Scientist: The target is the bacterial large ribosomal subunit protein uL22.

Target sequence: MGKNNLGCRANRASARNVRISAKKARPVIDLVRSKPIMEALDILQFTPRKAAPVIAKVIESAMHNVEQSEELDWDVDDLIVAQAFVDEGPTLRRFKPRAQGRATRINKRSSHITVVLELPR

Starting minibinder sequence: SSELEKWLDEQEKKIKAVIKEIKENPEIYDDRLLDIFKIAKKMLMSLKKMVKEGIGEENERLRRLVKIFKSVFKELLEKKERKKREHHHQ

Structure prediction before any mutation:
């Protein structure tokens, strides 16, 4: 187990292989970047996109990680969404057979969503 | 409620005009900014639906959602203005 993967991540959380494309998730994550956590969650509650509840869960996971940290003595109510980004995940390409030898291409896109919480300056 | 309906109609006109400007100027504004404004427009249309269904300003949920929309739209307009200025400065 690498120290870089665990010791630097108490204030962050990720959702991997989310069945939402990065293109669709990025506008939603932009709404909450740099916002206080409570405001971010309010915005996401009002945002009519599939990515909104997923991003809210990632924020909540990061808050839980901070609360469980023995090294960070932070009040979660004071935190902001300091970093928030979406990486492209794998795309599953399928063919759906059609009559007379035709096939329809289906692309199943995914993404990875990461949130980092910090105290404001 | 008549004042809220008027205000919502004004915001609809504004946001439609902004979306049109963004679409017409792809050298200044990217698709990501366009998508964010489309989200804000859906928020607005949801508010208009609530008011059309008879929900008035006394409703706590409606007041909270109007406050969220105001904050989101104001910030998006500021972001759009910054992108326009950055383009003008070379």

Colleague: Every structure and every effect on binding described here comes from a prediction model, with no laboratory measurement behind it.

Scientist: Does the binder mutation I36L, in helix 2, help or hurt binding?

Colleague: It is predicted to help, and this variant becomes the reference, the design to beat. Leucine lies against the target's P27, D30 and L31, just as isoleucine does. The contacts don't explain the gain, though leucine's branching farther from the backbone may suit this helical site.

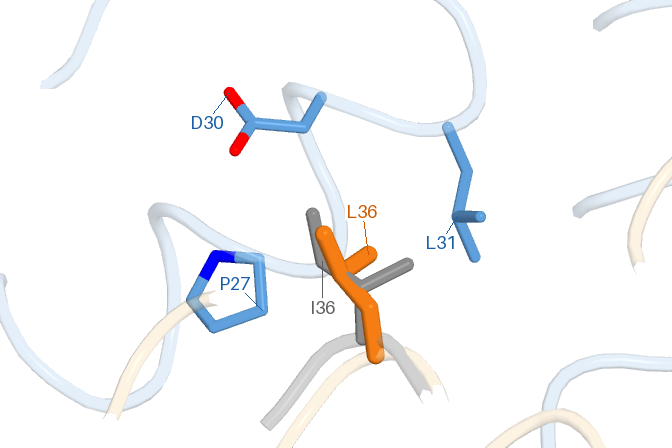
The binder's I36L mutation, with the old side chain in gray, the new one in orange and target residues P27, D30 and L31 in blue. In every panel, a dashed line is a polar contact in that particular model; the text counts only contacts that most of the models share.

Scientist: Would you class L36M as affinity-enhancing, affinity-reducing or neutral?

Colleague: Neutral, by prediction, so the reference keeps leucine. Methionine meets the same target residues, P27, D30 and L31, which suggests that a flexible, unbranched hydrophobic side chain can cover this patch about as well.

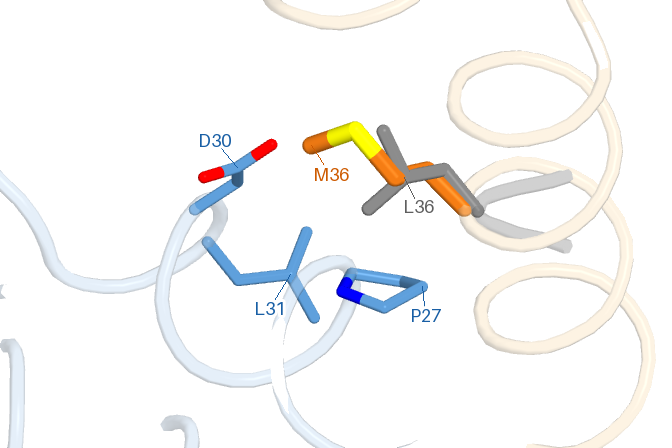
Binder mutation L36M beside target residues P27, D30 and L31.

Scientist: What is the verdict on R32E, also in helix 2?

Colleague: Strongly detrimental to predicted binding, so arginine stays. The binder's R32 rests on the target's R26 and forms a salt bridge with its D30, despite the nearby positive charges of target R26 and R33. Glutamate touches target P27 instead and puts a negative charge near D30. Turning that attraction into repulsion probably accounts for the loss.

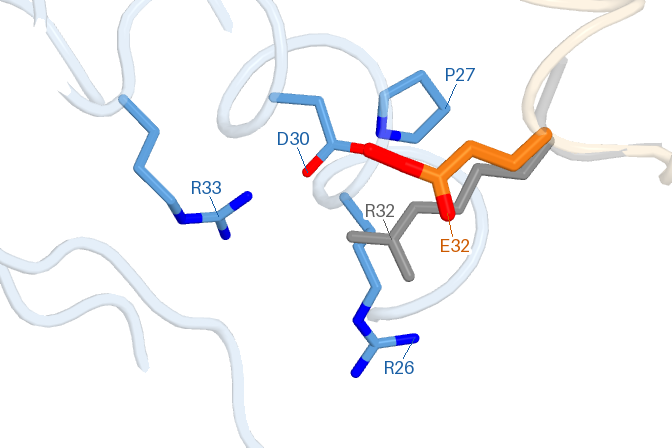
Binder mutation R32E with target residues R26, P27, D30 and R33.

Scientist: Should K42Q in helix 2 and L65K in helix 3 go into an affinity-maturation round together?

Colleague: Yes; the pair is predicted to boost binding, and both join L36 in the reference. The binder's K42 lies on target P48, close to the positive target R49. Glutamine keeps the P48 contact and replaces that like-charge pairing with a hydrogen bond. At binder position 65, lysine leans on target F46 as leucine does. Relief of repulsion is plausible, but this trial cannot divide the credit.

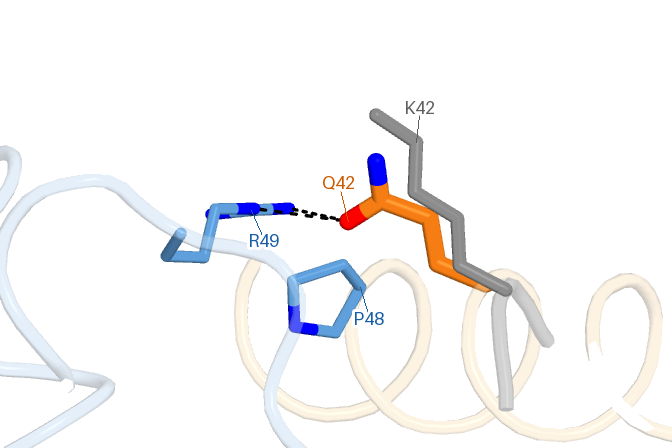
Binder mutation K42Q beside target residues P48 and R49.

Scientist: Does Q42A with K65R help or hurt?

Colleague: Neither, in the model, and the reference stands. Alanine only grazes target P48 and R49, giving up the hydrogen bond, while arginine stays on target F46. Elsewhere, binder R32 picks up target P27, binder D35 forms a salt bridge with target K23, and binder I39 loses target L31. The hydrogen bond looks dispensable, unless the other shifts compensate for it.

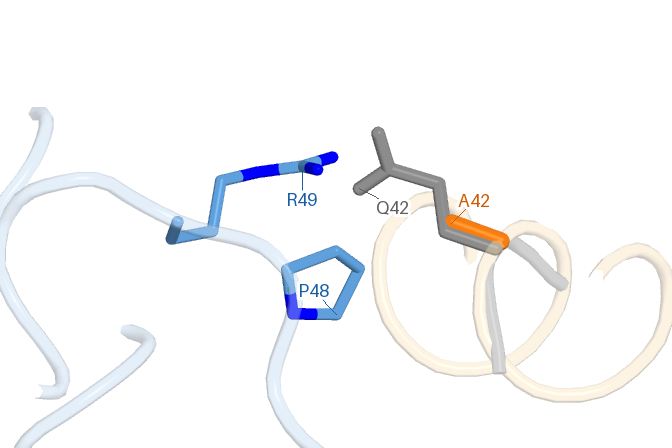
Binder mutation Q42A with target residues P48 and R49.

Scientist: How would you classify Q42R combined with V72L in helix 3?

Colleague: Strongly affinity-reducing, as computed, so neither is kept. Arginine retains the contact with target P48 but makes no hydrogen bond to target R49. Leucine settles against target L31, which valine hardly reaches. I suspect the long, positive side chain at binder position 42, although the pair alone doesn't establish that.

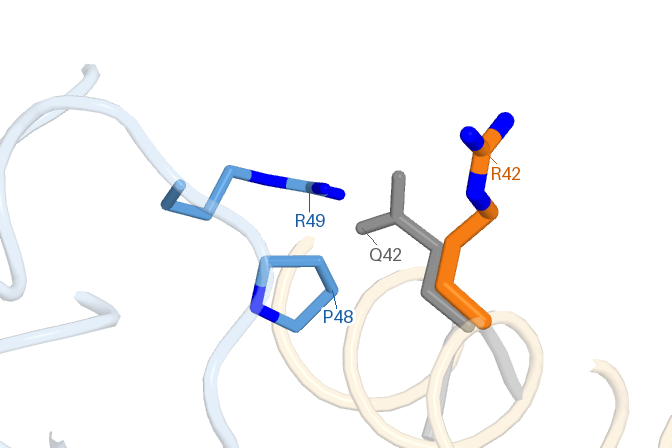
Binder mutation Q42R beside target residues P48 and R49.

Scientist: Your verdict on R32F with I39T, both in helix 2?

Colleague: Highly detrimental in the prediction, and both are dropped. Phenylalanine spreads over target R26, P27 and D30 but cannot form a salt bridge. Threonine loses isoleucine's contact with target L31 and hydrogen-bonds to target R49, while binder Q42 loses its own bond to R49. Binder K79 gains a salt bridge to target D30, apparently too little compensation. Either mutation could be responsible.

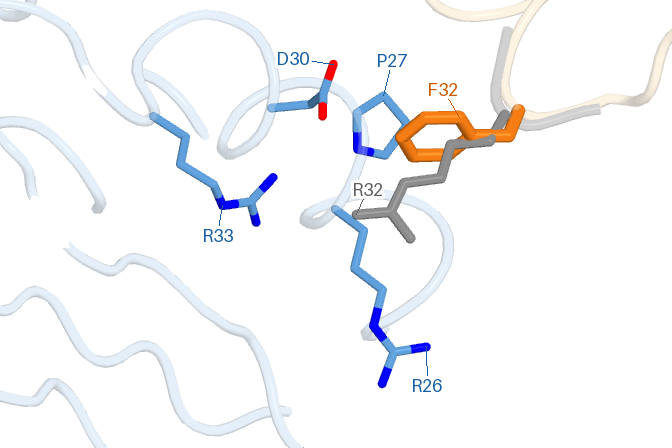
Binder mutation R32F with target residues R26, P27, D30 and R33.

Scientist: Do S46V in helix 2 and R64K in helix 3 belong in a maturation round?

Colleague: They are optional; predicted binding seems unaffected, and the reference is unchanged. Valine makes fuller contact with target F46 than serine does. Lysine preserves arginine's salt bridge to target D42 and also lies against that residue. Either positive side chain seems to serve, and the added packing brings no evident gain.

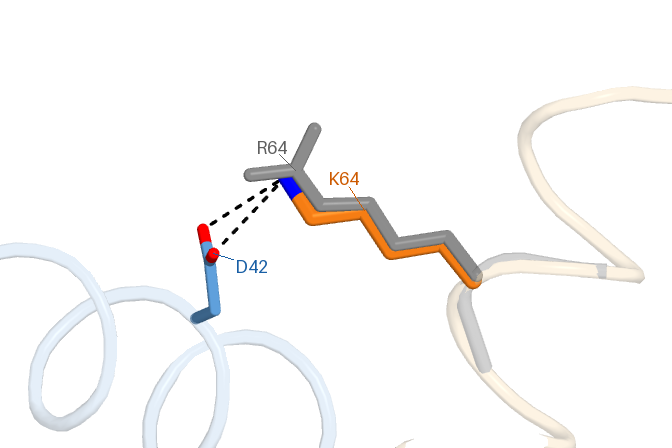
Binder mutation R64K beside target residue D42.

Scientist: Does L47K in helix 2, with S71P in helix 3, help or hurt?

Colleague: It hurts predicted binding badly, so neither carries forward. Leucine sits against target F46 and serine just brushes target E39, whereas neither replacement holds a steady target contact. Binder R64 now reaches target F46, and binder V72 reaches target I43. The loss could reflect the missing hydrophobic contact, proline's tendency to disrupt a helix, or both.

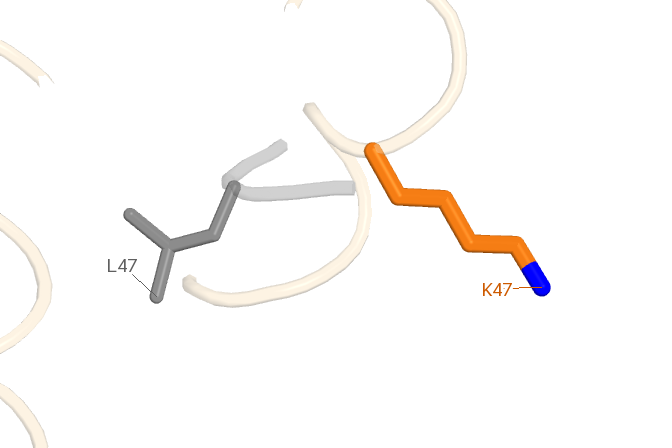
Binder mutation L47K, with the old binder laid onto the new pose and no target residue close enough to draw.

Scientist: Is Q42Y alone affinity-enhancing, affinity-reducing or neutral?

Colleague: Affinity-reducing, according to the model, so glutamine stays. Tyrosine presses against target P48 and R49 without glutamine's hydrogen bond, and binder I39 gains a contact with target T47. Since alanine is tolerated without that bond, the ring's bulk beside this target loop is the likelier problem.

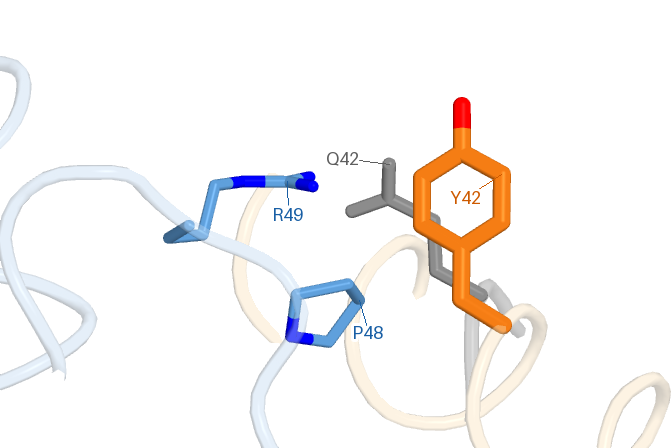
Binder mutation Q42Y with target residues P48 and R49.

Scientist: What is the verdict on L47F together with E75Q in helix 3?

Colleague: Detrimental to computed binding, and the reference holds. Phenylalanine loses leucine's contact with target F46, and binder M43 comes off F46 too, although binder R64 and V72 gain contacts with target F46 and I43, respectively. At binder position 75, a salt bridge to target K35 becomes a hydrogen bond. Disturbed packing around F46 may be the cause, but this trial doesn't separate the mutations.

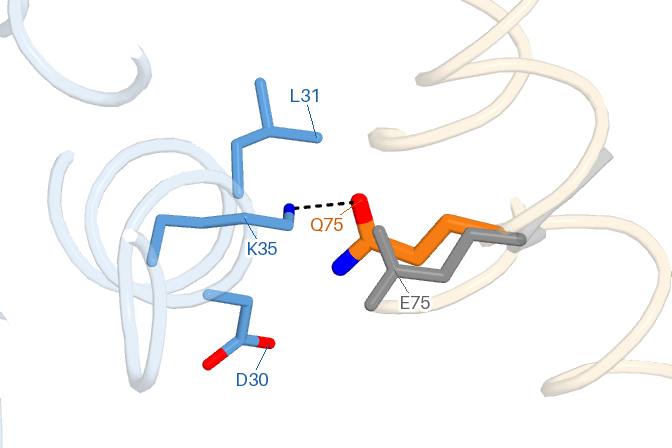
Binder mutation E75Q with target residues D30, L31 and K35.

Scientist: Should I39V and Q42F go forward for maturation?

Colleague: No; together they are expected to undermine binding severely. Valine, one carbon smaller than isoleucine, still touches target R49 but no longer reaches target L31. Phenylalanine lies on target P48 with no hydrogen bond to R49. The binder may have too little side chain at one site and too much at the other.

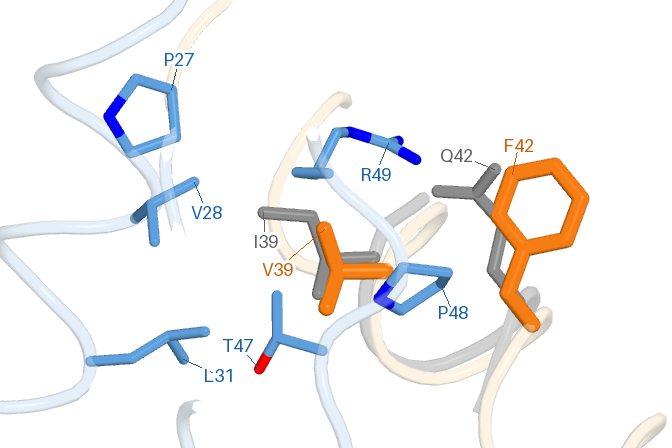
Binder mutations I39V and Q42F with target residues P27, V28, L31, T47, P48 and R49.

Scientist: At the same positions, does I39T with Q42S help or hurt?

Colleague: It hurts greatly in the prediction, and both are set aside. Serine keeps glutamine's contact with target P48 and its hydrogen bond to target R49. Threonine, however, only skims target P27, L31, T47 and R49, where isoleucine is seated against L31 and R49. Binder D35 gains a salt bridge to target K23. The contacts point toward lost packing at binder position 39, though that mutation isn't isolated.

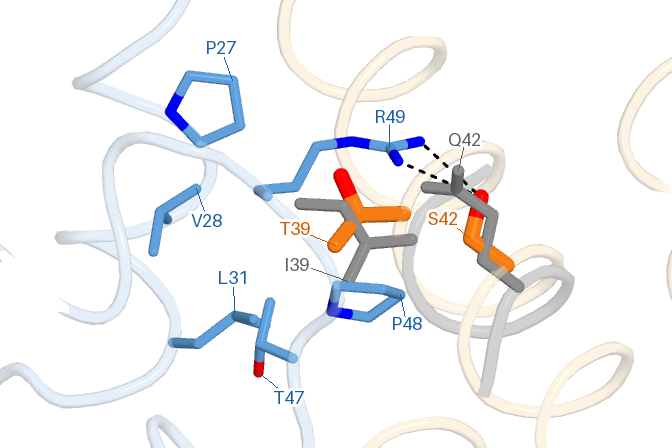
Binder mutations I39T and Q42S with target residues P27, V28, L31, T47, P48 and R49.

Scientist: How do you classify D35Y in helix 2 paired with E75R?

Colleague: As sharply affinity-reducing in the model, so neither is adopted. Tyrosine keeps aspartate's contact with target P27 and adds packing and a hydrogen bond to target R49. Arginine hydrogen-bonds to the backbone of target L31 and R33, but lies against target K35, setting like charges where glutamate makes a salt bridge. Binder R32 also loses its close like-charge pairing with target R26. The charge reversal or tyrosine's bulk may outweigh all the added contacts.

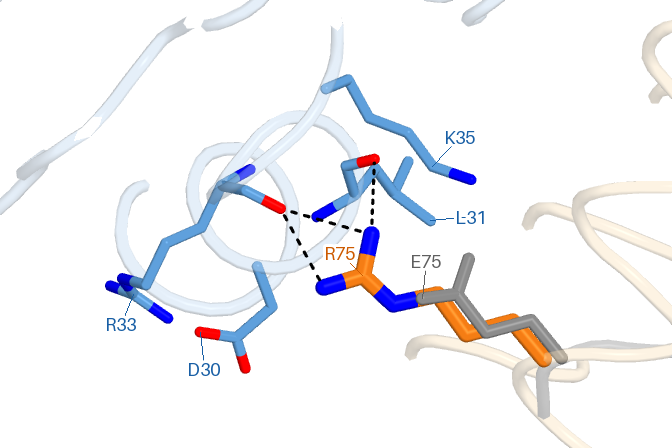
Binder mutation E75R with target residues D30, L31, R33 and K35.

Scientist: And the verdict on L36Y with K65L?

Colleague: Detrimental, by prediction, so the reference keeps L36 and K65. Tyrosine stays on target P27 and D30 and hydrogen-bonds to D30, but loses target L31. Binder position 65 returns to its starting leucine, still touching target F46. Binder V72 gains target I43, and binder R32 is no longer close to target R33. Losing L31 could matter, but so could the reversion.

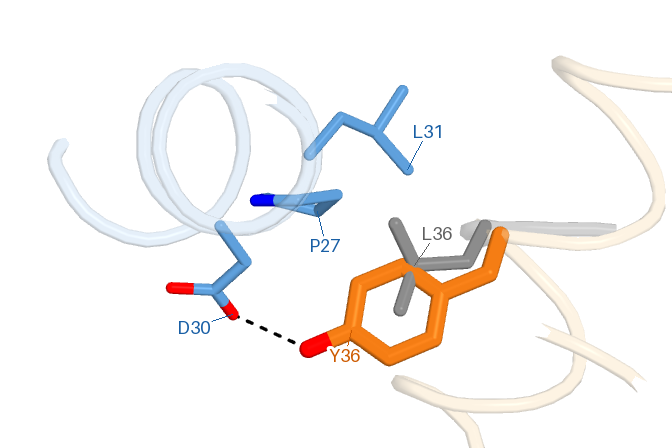
Binder mutation L36Y beside target residues P27, D30 and L31.

Scientist: Should E75Q by itself go into a maturation round?

Colleague: It is optional; modelled binding is about the same, and the reference keeps glutamate. A hydrogen bond to target K35 seems an adequate substitute for the salt bridge. That makes L47F the likelier cause of the loss when the two are combined.

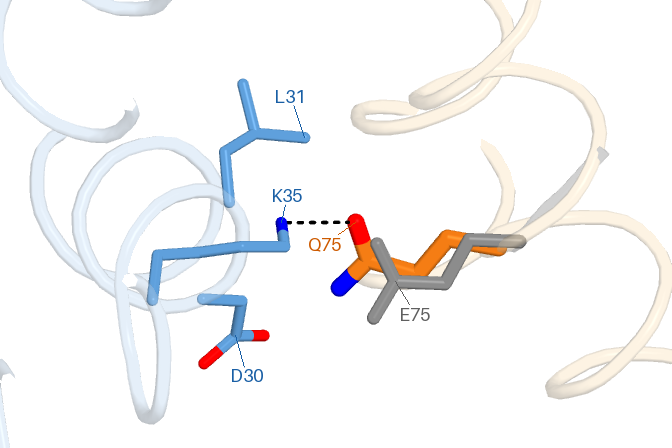
Binder mutation E75Q beside target residues D30, L31 and K35.

Scientist: Does Q42I with R64Y help or hurt?

Colleague: It is predicted to hurt a great deal, so both are left out. Isoleucine touches target P48, but its side chain cannot hydrogen-bond to target R49. Tyrosine rests on target D42 and trades arginine's salt bridge for a hydrogen bond, while binder I39 gains target T47. A branched hydrophobic group beside the loop and the missing charge pair are both plausible causes.

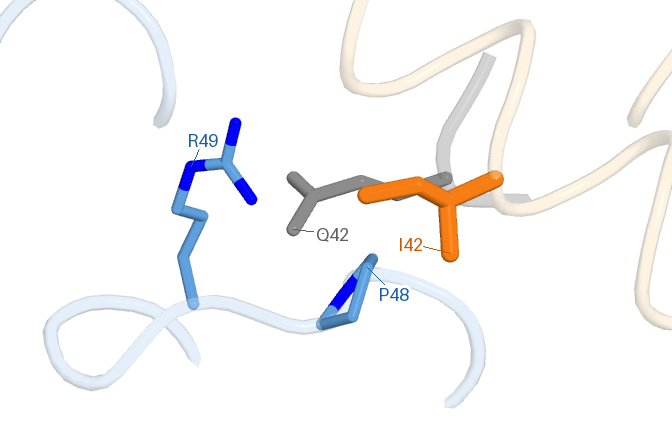
Binder mutation Q42I with target residues P48 and R49.

Scientist: Which class does Q42R fall into on its own?

Colleague: Strongly affinity-reducing, as predicted by the model, and glutamine remains. Arginine still meets target P48, but the hydrogen bond to target R49 gives way to two neighboring positive charges. Repulsion, perhaps with crowding, is the likely cost. The earlier loss with Q42R therefore needs no contribution from V72L.

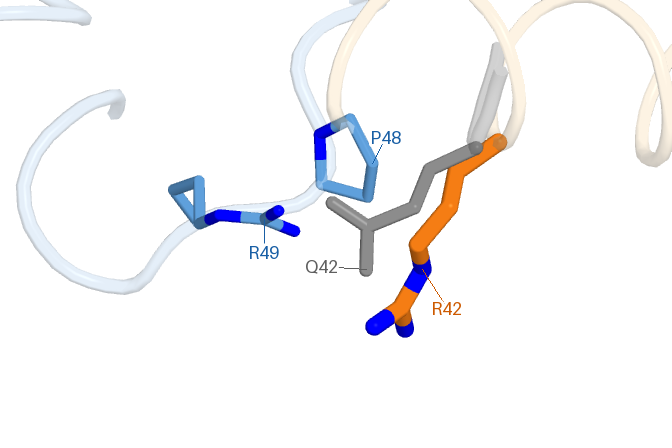
Binder mutation Q42R with target residues P48 and R49.

Scientist: Your verdict on K65R with R85E, both in helix 3?

Colleague: Neutral for predicted binding, so the reference stays. Arginine lies against target F46 as lysine does, plausibly through the hydrocarbon stretch both possess. Binder position 85 has no lasting target contact with either charge.

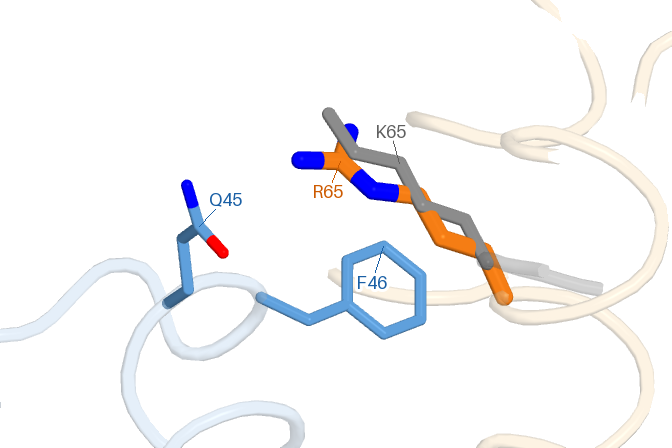
Binder mutation K65R beside target residues Q45 and F46.

Scientist: Which design ranks best overall?

Colleague: The reference carrying I36L, K42Q and L65K. Its predicted binding is far better than the starting design's, and its interface is modelled with confidence.

Final sequence: SSELEKWLDEQEKKIKAVIKEIKENPEIYDDRLLDLFKIAKQMLMSLKKMVKEGIGEENERLRRKVKIFKSVFKELLEKKERKKREHHHQ

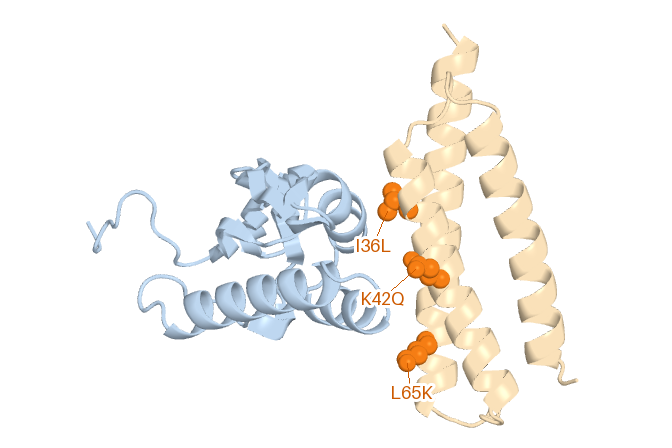
The whole final complex, with the target in pale blue, the binder in pale orange and the side chains that differ from the start as orange spheres.

Scientist: So what does this target want from a binder?

Colleague: The predictions favor aliphatic side chains over two patches. Around target P27 and L31, they favor leucine or methionine at binder position 36 and isoleucine at 39, with binder D35 resting on P27. Around target F46, they favor keeping binder M43, L47 and I68, with lysine or arginine at 65.

For the charged partners, they favor arginine at binder position 32 facing target D30, arginine or lysine at 64 facing target D42, and glutamate or glutamine at 75 facing target K35. Beside target P48 and R49, binder position 42 does best with a modest, uncharged side chain such as glutamine, and alanine appears tolerated.

The clearest things to avoid in the binder, each predicted to weaken binding alone, are glutamate at 32 and arginine or tyrosine at 42. With less certainty, because the mutations come in pairs, the predictions also disfavor shrinking I39, replacing L47 with lysine or phenylalanine, aromatic rings at 32, 35, 36 or 64, arginine at 75, and proline within helix 3.